Engineer: The target is a cyclophilin-like fold protein from Actinomycetes.

Target sequence: MRKRFLRAVTAAVLMSLAACTTSRDAPTIAQTTAPPTPARTAVPAATATPTMTRTPMADTRLRFSTGDAGMVVRLNDSPTSRDLVSRLPLTLTFEDFAGREKISYLPERLTRDGSPGSAPGNGSLIYYVPWGNIGFFYDADGGYDDNLVTLGTVESGLEHIDRFEGRVTVAVIH

Starting minibinder sequence: MISAEEARRRALEFLKKKGKKFLSKKTREKYFSEITKMSDEDVQELAEFMEEAAEISDYSAIKALSMFIKEANQ

Folding the sequences together gives this model.
């Protein structure tokens, strides 16, 4: 009864994971061309904000808010963190994963280009490339993963992490 | 492709060997129960999903397991 639903979800995720592999240089008999999903960031000039001043990313902070609880995150400087900032503000749905992190799947994937992998600690904000989610570790065990891109670190409010399930707003702090 | 018995065995073995690194004790016990009671068709689908995700990493395989159980319980 749920077989079609589970297969559809499973297939969608596997197709996304396969699209992340780089196989241009491999013999291609078992592969179709797998172009990356185009980043549709070309927007008509009507959405440009001409007064944008480049802020050093070391000073850029985000607020994640749910109800009366908030976390403040200090971002690092990477292509992936810059891409996240360009999408804000967002309203996202967070859920617990594994009893160790709170995650949200983004509506659109972030660019990976040039961003290193990491071994996140407690309070790390991460982006996991294959699944397109951001998340907060609150009980990390320190494993390195090339596909875990650290975006920043929680500066305050991590004690509220248990409240971060459901609707969360994310915005740059000015 | 693999029998349901073998699929269930592999999923439980992965959870036992790798789960402690990525999952809290409470979550491991929950997932152990879920896999044990899972239908034959569902556990075969789960094992396939986890094996595909494991080609990326053990962490990805744990995410596959978590997502599968969540969707199965809706």

Analyst: Every structure and outcome here comes from computation, not measurement.

Engineer: The starting design is our reference. In its fourth helix, S60 lies against target Y128 and hydrogen-bonds to W131, while F68 contacts target L6. Is the S60→V/F68→Y variant a better binder?

Analyst: No, it's predicted to be poorer, with no reliable placement on the target. Valine cannot make serine's side-chain hydrogen bond, and tyrosine brings a hydroxyl to a greasy contact. Either could be responsible.

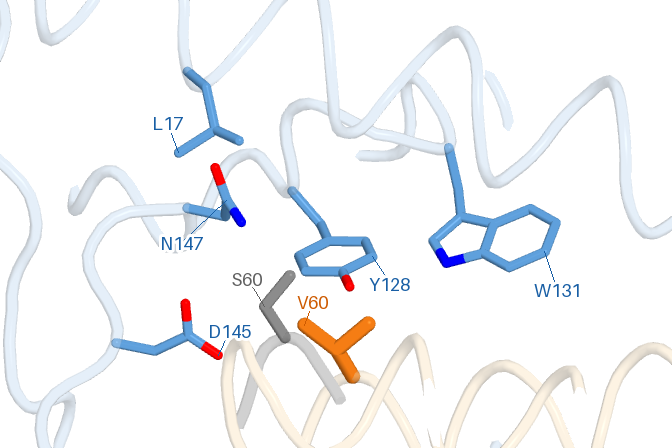
S60→V near target Y128 and W131, with the old side chain gray, the new one orange and target residues blue. Here and below, any dashes link polar atoms that lie close in one sampled model; the text goes by what most predictions agree on, which may be fewer bonds.

Engineer: Binder K70, also in helix 4, forms a salt bridge with target E95. What's the verdict on K70→E?

Analyst: Unfavorable: weaker predicted binding, and no dependable bound structure. Reversing the charge probably turns attraction to E95 into repulsion.

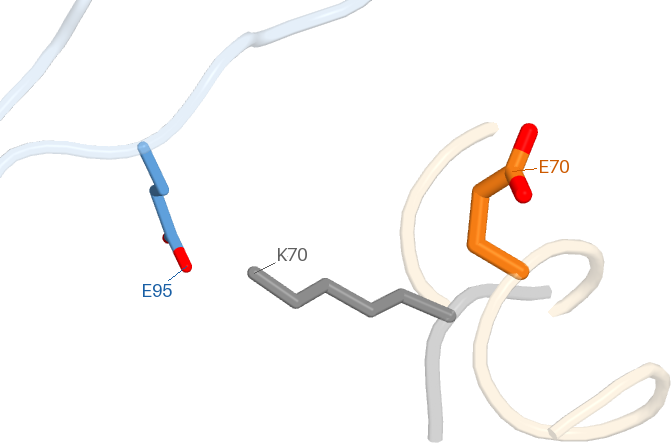
K70→E beside target E95.

Engineer: In binder helix 3, F49 nestles against target T10, V13, L14 and W131, and I56 against L17 and P130. What does F49→E/I56→S do to engagement?

Analyst: It probably weakens it, and the modelled position becomes uncertain. Both swaps put polar groups against a largely hydrophobic surface, a plausible cost, though their shares can't be separated.

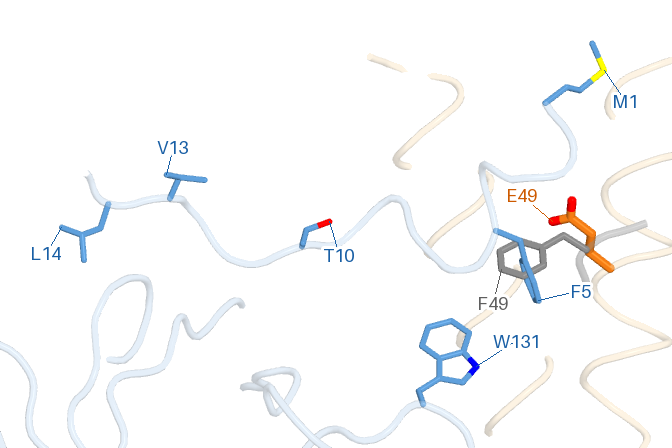
F49→E with target T10, V13, L14 and W131.

Engineer: Binder Y59, in helix 4, contacts target F97, Y128 and L148 and hydrogen-bonds to E101. Binder N73 has no steady partner. Should I expect Y59→E/N73→Q to leave binding intact?

Analyst: Expect a change for the worse, with no trustworthy docking. I suspect position 59, which trades an aromatic ring for a negative charge near E101, but this pair can't establish that.

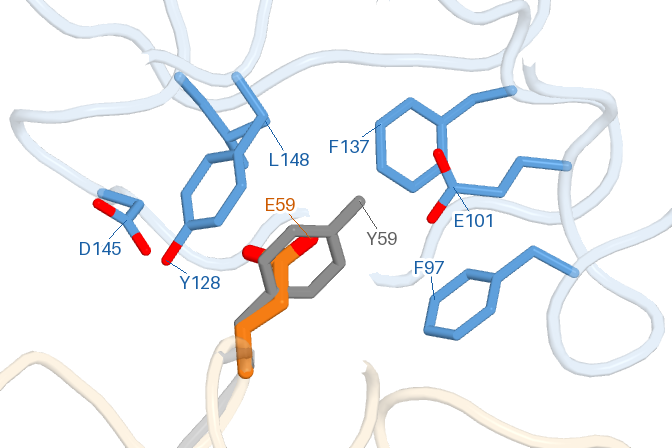
Y59→E laid onto the reference's pose, with target F97, E101, Y128 and L148.

Engineer: Take Y59 again, along with binder Q74, the terminal residue that grazes target R2. Does Y59→H/Q74→E make a better binder?

Analyst: No, a poorer one by prediction, again without a settled placement. Histidine may be too short to replace tyrosine, although the terminal swap could also contribute.

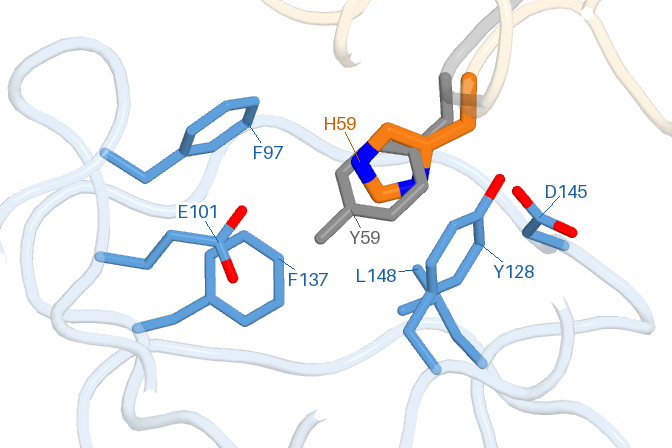
Y59→H among target F97, E101, Y128 and L148.

Engineer: Binder L23, in the loop between helices 1 and 2, rests on target A98. What's the verdict on L23→A?

Analyst: Favorable: much stronger predicted binding, so this becomes the reference. A23 makes a backbone hydrogen bond to target R100, while binder F22 loses its own. Binder K21 and F22 reach target G143, and T27 bonds to A98's backbone, though I62 and K70 lose packing against target F97 and E95. The smaller side chain may let the loop settle more comfortably.

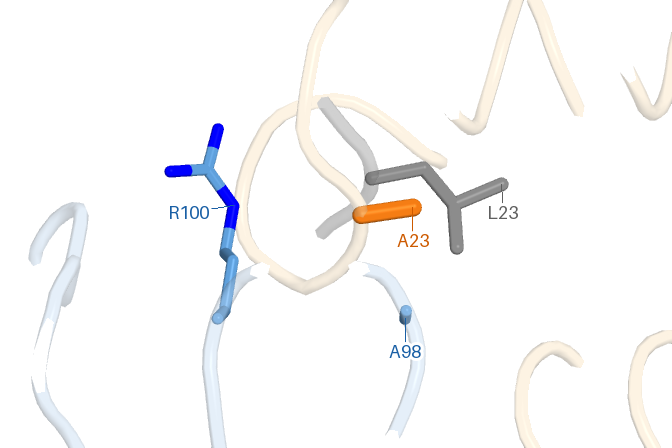
L23→A near target A98 and R100.

Engineer: Binder I62, in helix 4, now only brushes target F97. What's the consequence of I62→A?

Analyst: Probably weaker engagement. Alanine still brushes F97, so the local contact explains little. Binder K70 regains target E95, but K21 and F22 leave G143 and Y59 leaves D145. Perhaps isoleucine helps position its neighbors.

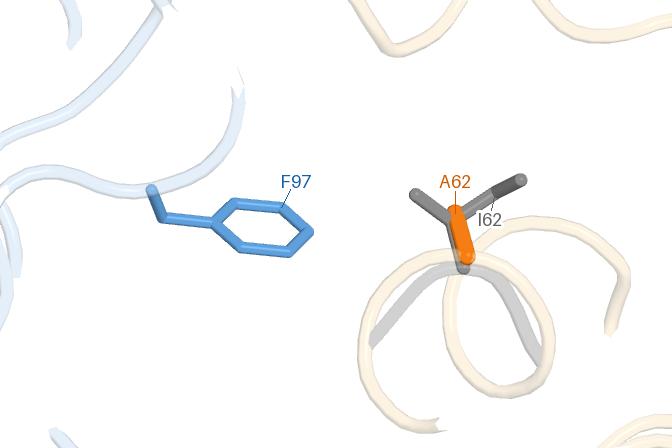
I62→A beside target F97.

Engineer: Binder Y59 currently touches target F97, Y128, D145 and L148 and bonds to E101. Would Y59→H alone leave binding intact?

Analyst: It's predicted to change it greatly, for the worse. Histidine keeps F97, Y128 and L148 but loses D145 and the E101 hydrogen bond. Binder S57 also loses its bond to D145. With the swap isolated, tyrosine's reach and hydroxyl look important.

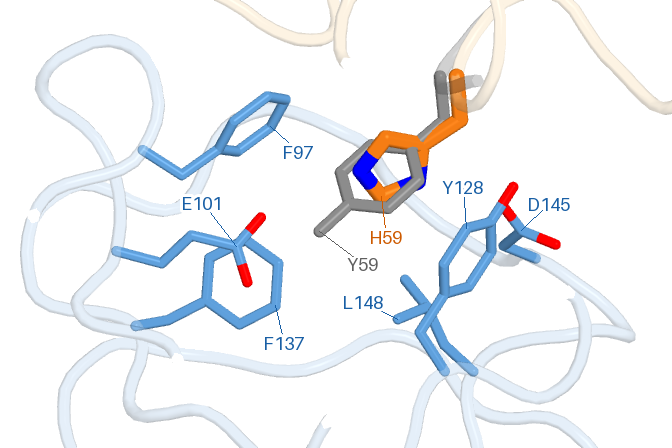
Y59→H with target F97, E101, Y128, D145 and L148.

Engineer: Binder E45, in helix 3, lies against target R7. Is the E45→K variant a better binder?

Analyst: No, it's modelled as poorer. Lysine contacts target L6 instead, and binder F49 loses target T10. A positive charge likely sits badly near the target's K3 and R7.

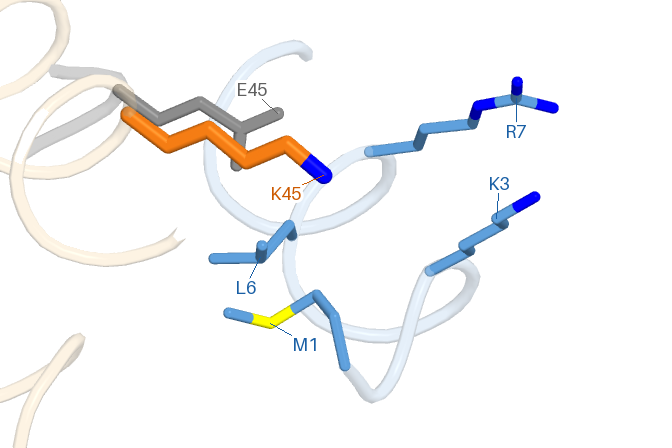
E45→K near target K3, L6 and R7.

Engineer: Binder T27, in helix 2, touches target A98 and bonds to its backbone. Binder A72, late in helix 4, makes a backbone hydrogen bond to target R2. What's the verdict on T27→S/A72→L?

Analyst: Favorable: stronger predicted binding. Both swaps join L23→A in the new reference. S27 bonds to the backbones of target A98 and G99, while L72 only skims R2 and L6. Binder I62 and E71 gain contact with target F97 and V9, though the G143 contacts and binder S57's bond to D145 disappear. Serine may fit the target loop more closely, but neither swap can take sole credit.

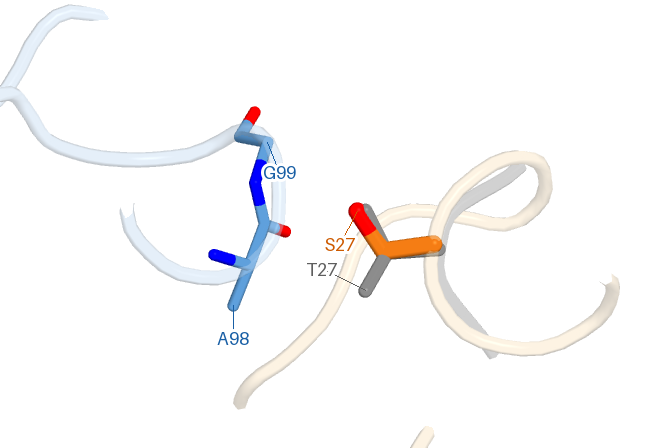
T27→S beside target A98 and G99.

Engineer: Binder E45 now contacts target L6 and R7 and bonds to R7's backbone. Binder Y59 retains its aromatic neighbors and its bond to target E101. What does E45→D/Y59→W do to engagement?

Analyst: It probably weakens it sharply, leaving no credible bound arrangement. Aspartate keeps the charge with less reach, and tryptophan is bulkier and lacks the hydroxyl. Either might spoil the fit.

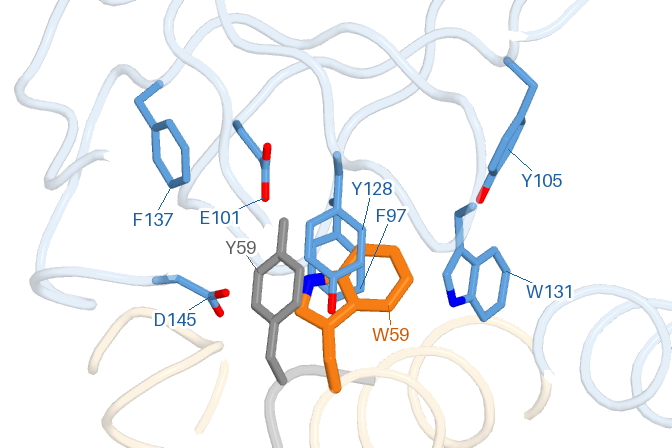
Y59→W among target F97, E101, Y128 and W131.

Engineer: Should I expect E45→L, replacing that same partner of target L6 and R7, to leave binding intact?

Analyst: Expect a change for the worse. Leucine keeps both contacts but loses the hydrogen bond to R7's backbone. Together with the lysine result, this suggests that packing alone is insufficient and glutamate's acidic tip matters.

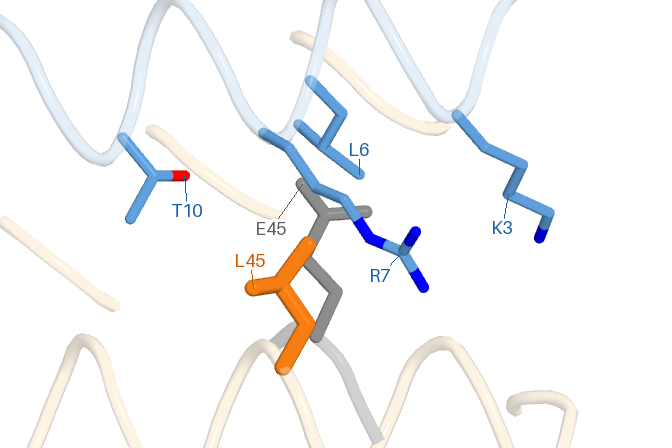
E45→L near target K3, L6, R7 and T10.

Engineer: Binder F49 covers target T10, V13 and L14. Binder K63, in helix 4, lies along target F97, Y128 and W131 and bonds to N133. Is F49→L/K63→E a better binder?

Analyst: No, it's predicted to be far poorer. L49 keeps only T10. E63 retains F97 and W131 and bonds to target Y105, but loses Y128 and N133. Binder E52 and M67 also lose target L14 and V13. Thinner hydrophobic coverage may outweigh the hydrogen bonds gained, though the blame can't be divided.

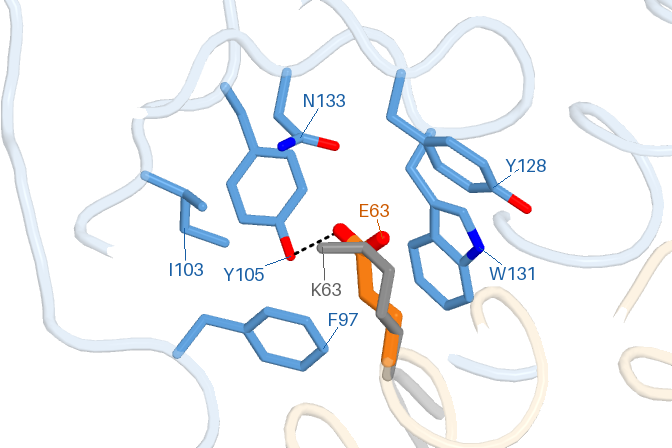
K63→E with target F97, Y105, Y128, W131 and N133.

Engineer: Binder A53, in helix 3, lightly touches target L14 and L17, and binder F68 sits against target L6 and T10. What's the verdict on A53→S/F68→W?

Analyst: Unfavorable: weaker computed binding. S53 just grazes target W131, W68 keeps only L6, and binder E71 loses target V9, although the G143 and D145 contacts return. The larger ring may fit the target helix less well, or serine may be too polar for its surroundings.

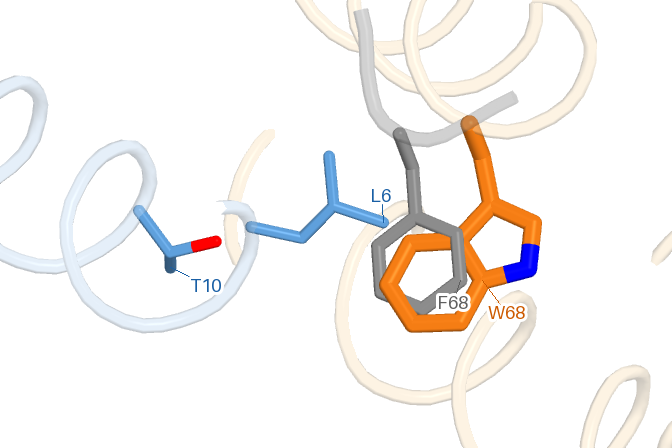
F68→W beside target L6 and T10.

Engineer: Binder S24, in the loop after helix 1, shares a backbone hydrogen bond with target A98 and touches G99. Binder E52, in helix 3, contacts target L14. What's the consequence of S24→Y/E52→F?

Analyst: Probably much weaker engagement. Y24 keeps serine's contacts, and F52 even adds target L17. However, binder A23 loses its bond to target R100, and binder E41 its salt bridge with target K3. Binder R28 also moves away from the like-charged R100. The added bulk may shift the binder, but the local contacts don't explain so large a drop.

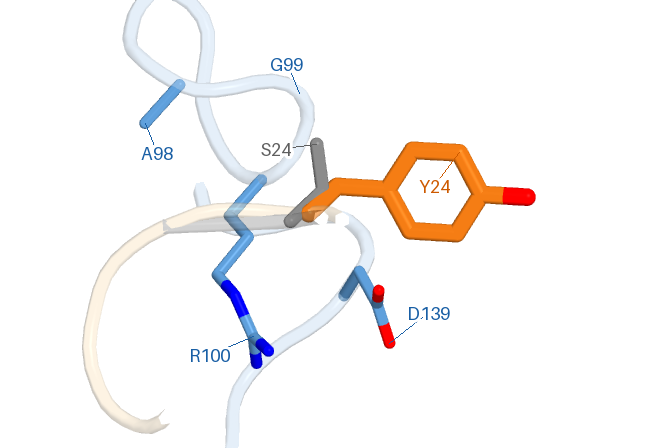
S24→Y near target A98, G99 and R100.

Engineer: Binder S60 hydrogen-bonds to target W131, and binder I62 leans on target F97. Would S60→L/I62→Y leave binding intact?

Analyst: It's predicted to make it far worse, with no convincing placement. Both swaps add bulk, and leucine, like valine earlier, cannot supply serine's hydrogen bond. That hints at a need for serine, but position 60 never changes alone.

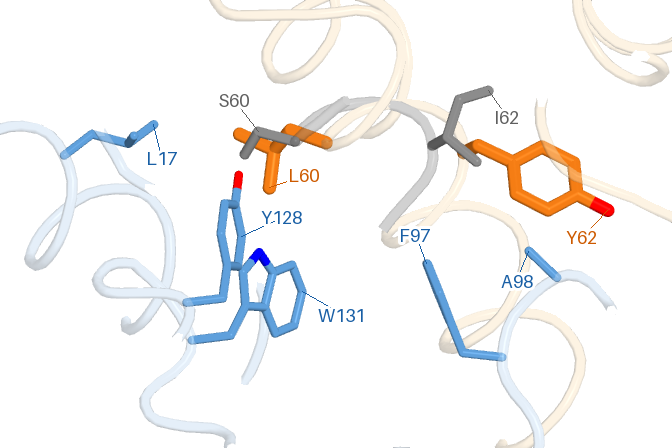
S60→L and I62→Y with target F97, Y128 and W131.

Engineer: Which design comes out best overall?

Analyst: The one carrying L23→A/T27→S/A72→L. It has a confidently modelled interface and is predicted to bind far better than the start.

Final sequence: MISAEEARRRALEFLKKKGKKFASKKSREKYFSEITKMSDEDVQELAEFMEEAAEISDYSAIKALSMFIKELNQ

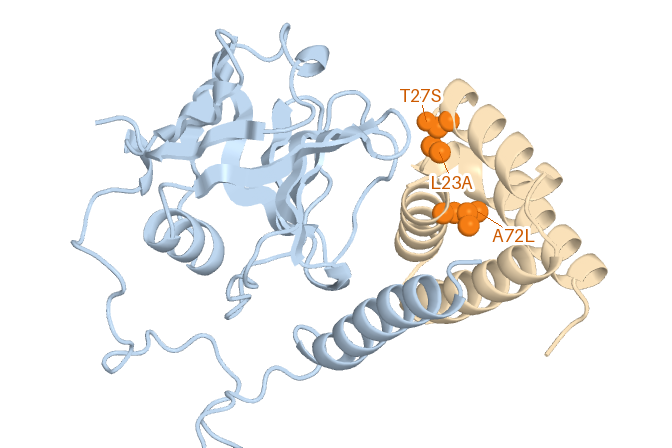
The whole final complex, with the target pale blue, the binder pale orange and side chains that differ from the start as orange spheres.

Engineer: What does this target want from a binder?

Analyst: The predictions favor a close fit to the target's A98–R100 loop, with small alanine at binder position 23 and backbone hydrogen bonds around it. Serine at 27 is favored together with leucine at 72.

Against the target's aromatic patch of F97, Y128 and W131, they favor tyrosine at binder position 59, reaching target E101, and isoleucine at 62. Along the target's N-terminal helix, they favor glutamate at 45 near R7. Lysine at 70 suits target E95. Paired swaps more tentatively support serine at 60, lysine at 63, and hydrophobic F49, I56 and F68.

Avoid reversing the charges at 45 and 70, shrinking 59 or 62, or putting polar groups against the hydrophobic surface. Extra bulk is no shortcut either: variants with larger side chains at 24, 52, 59, 60, 62 or 68 are all predicted to bind worse, though always as paired swaps.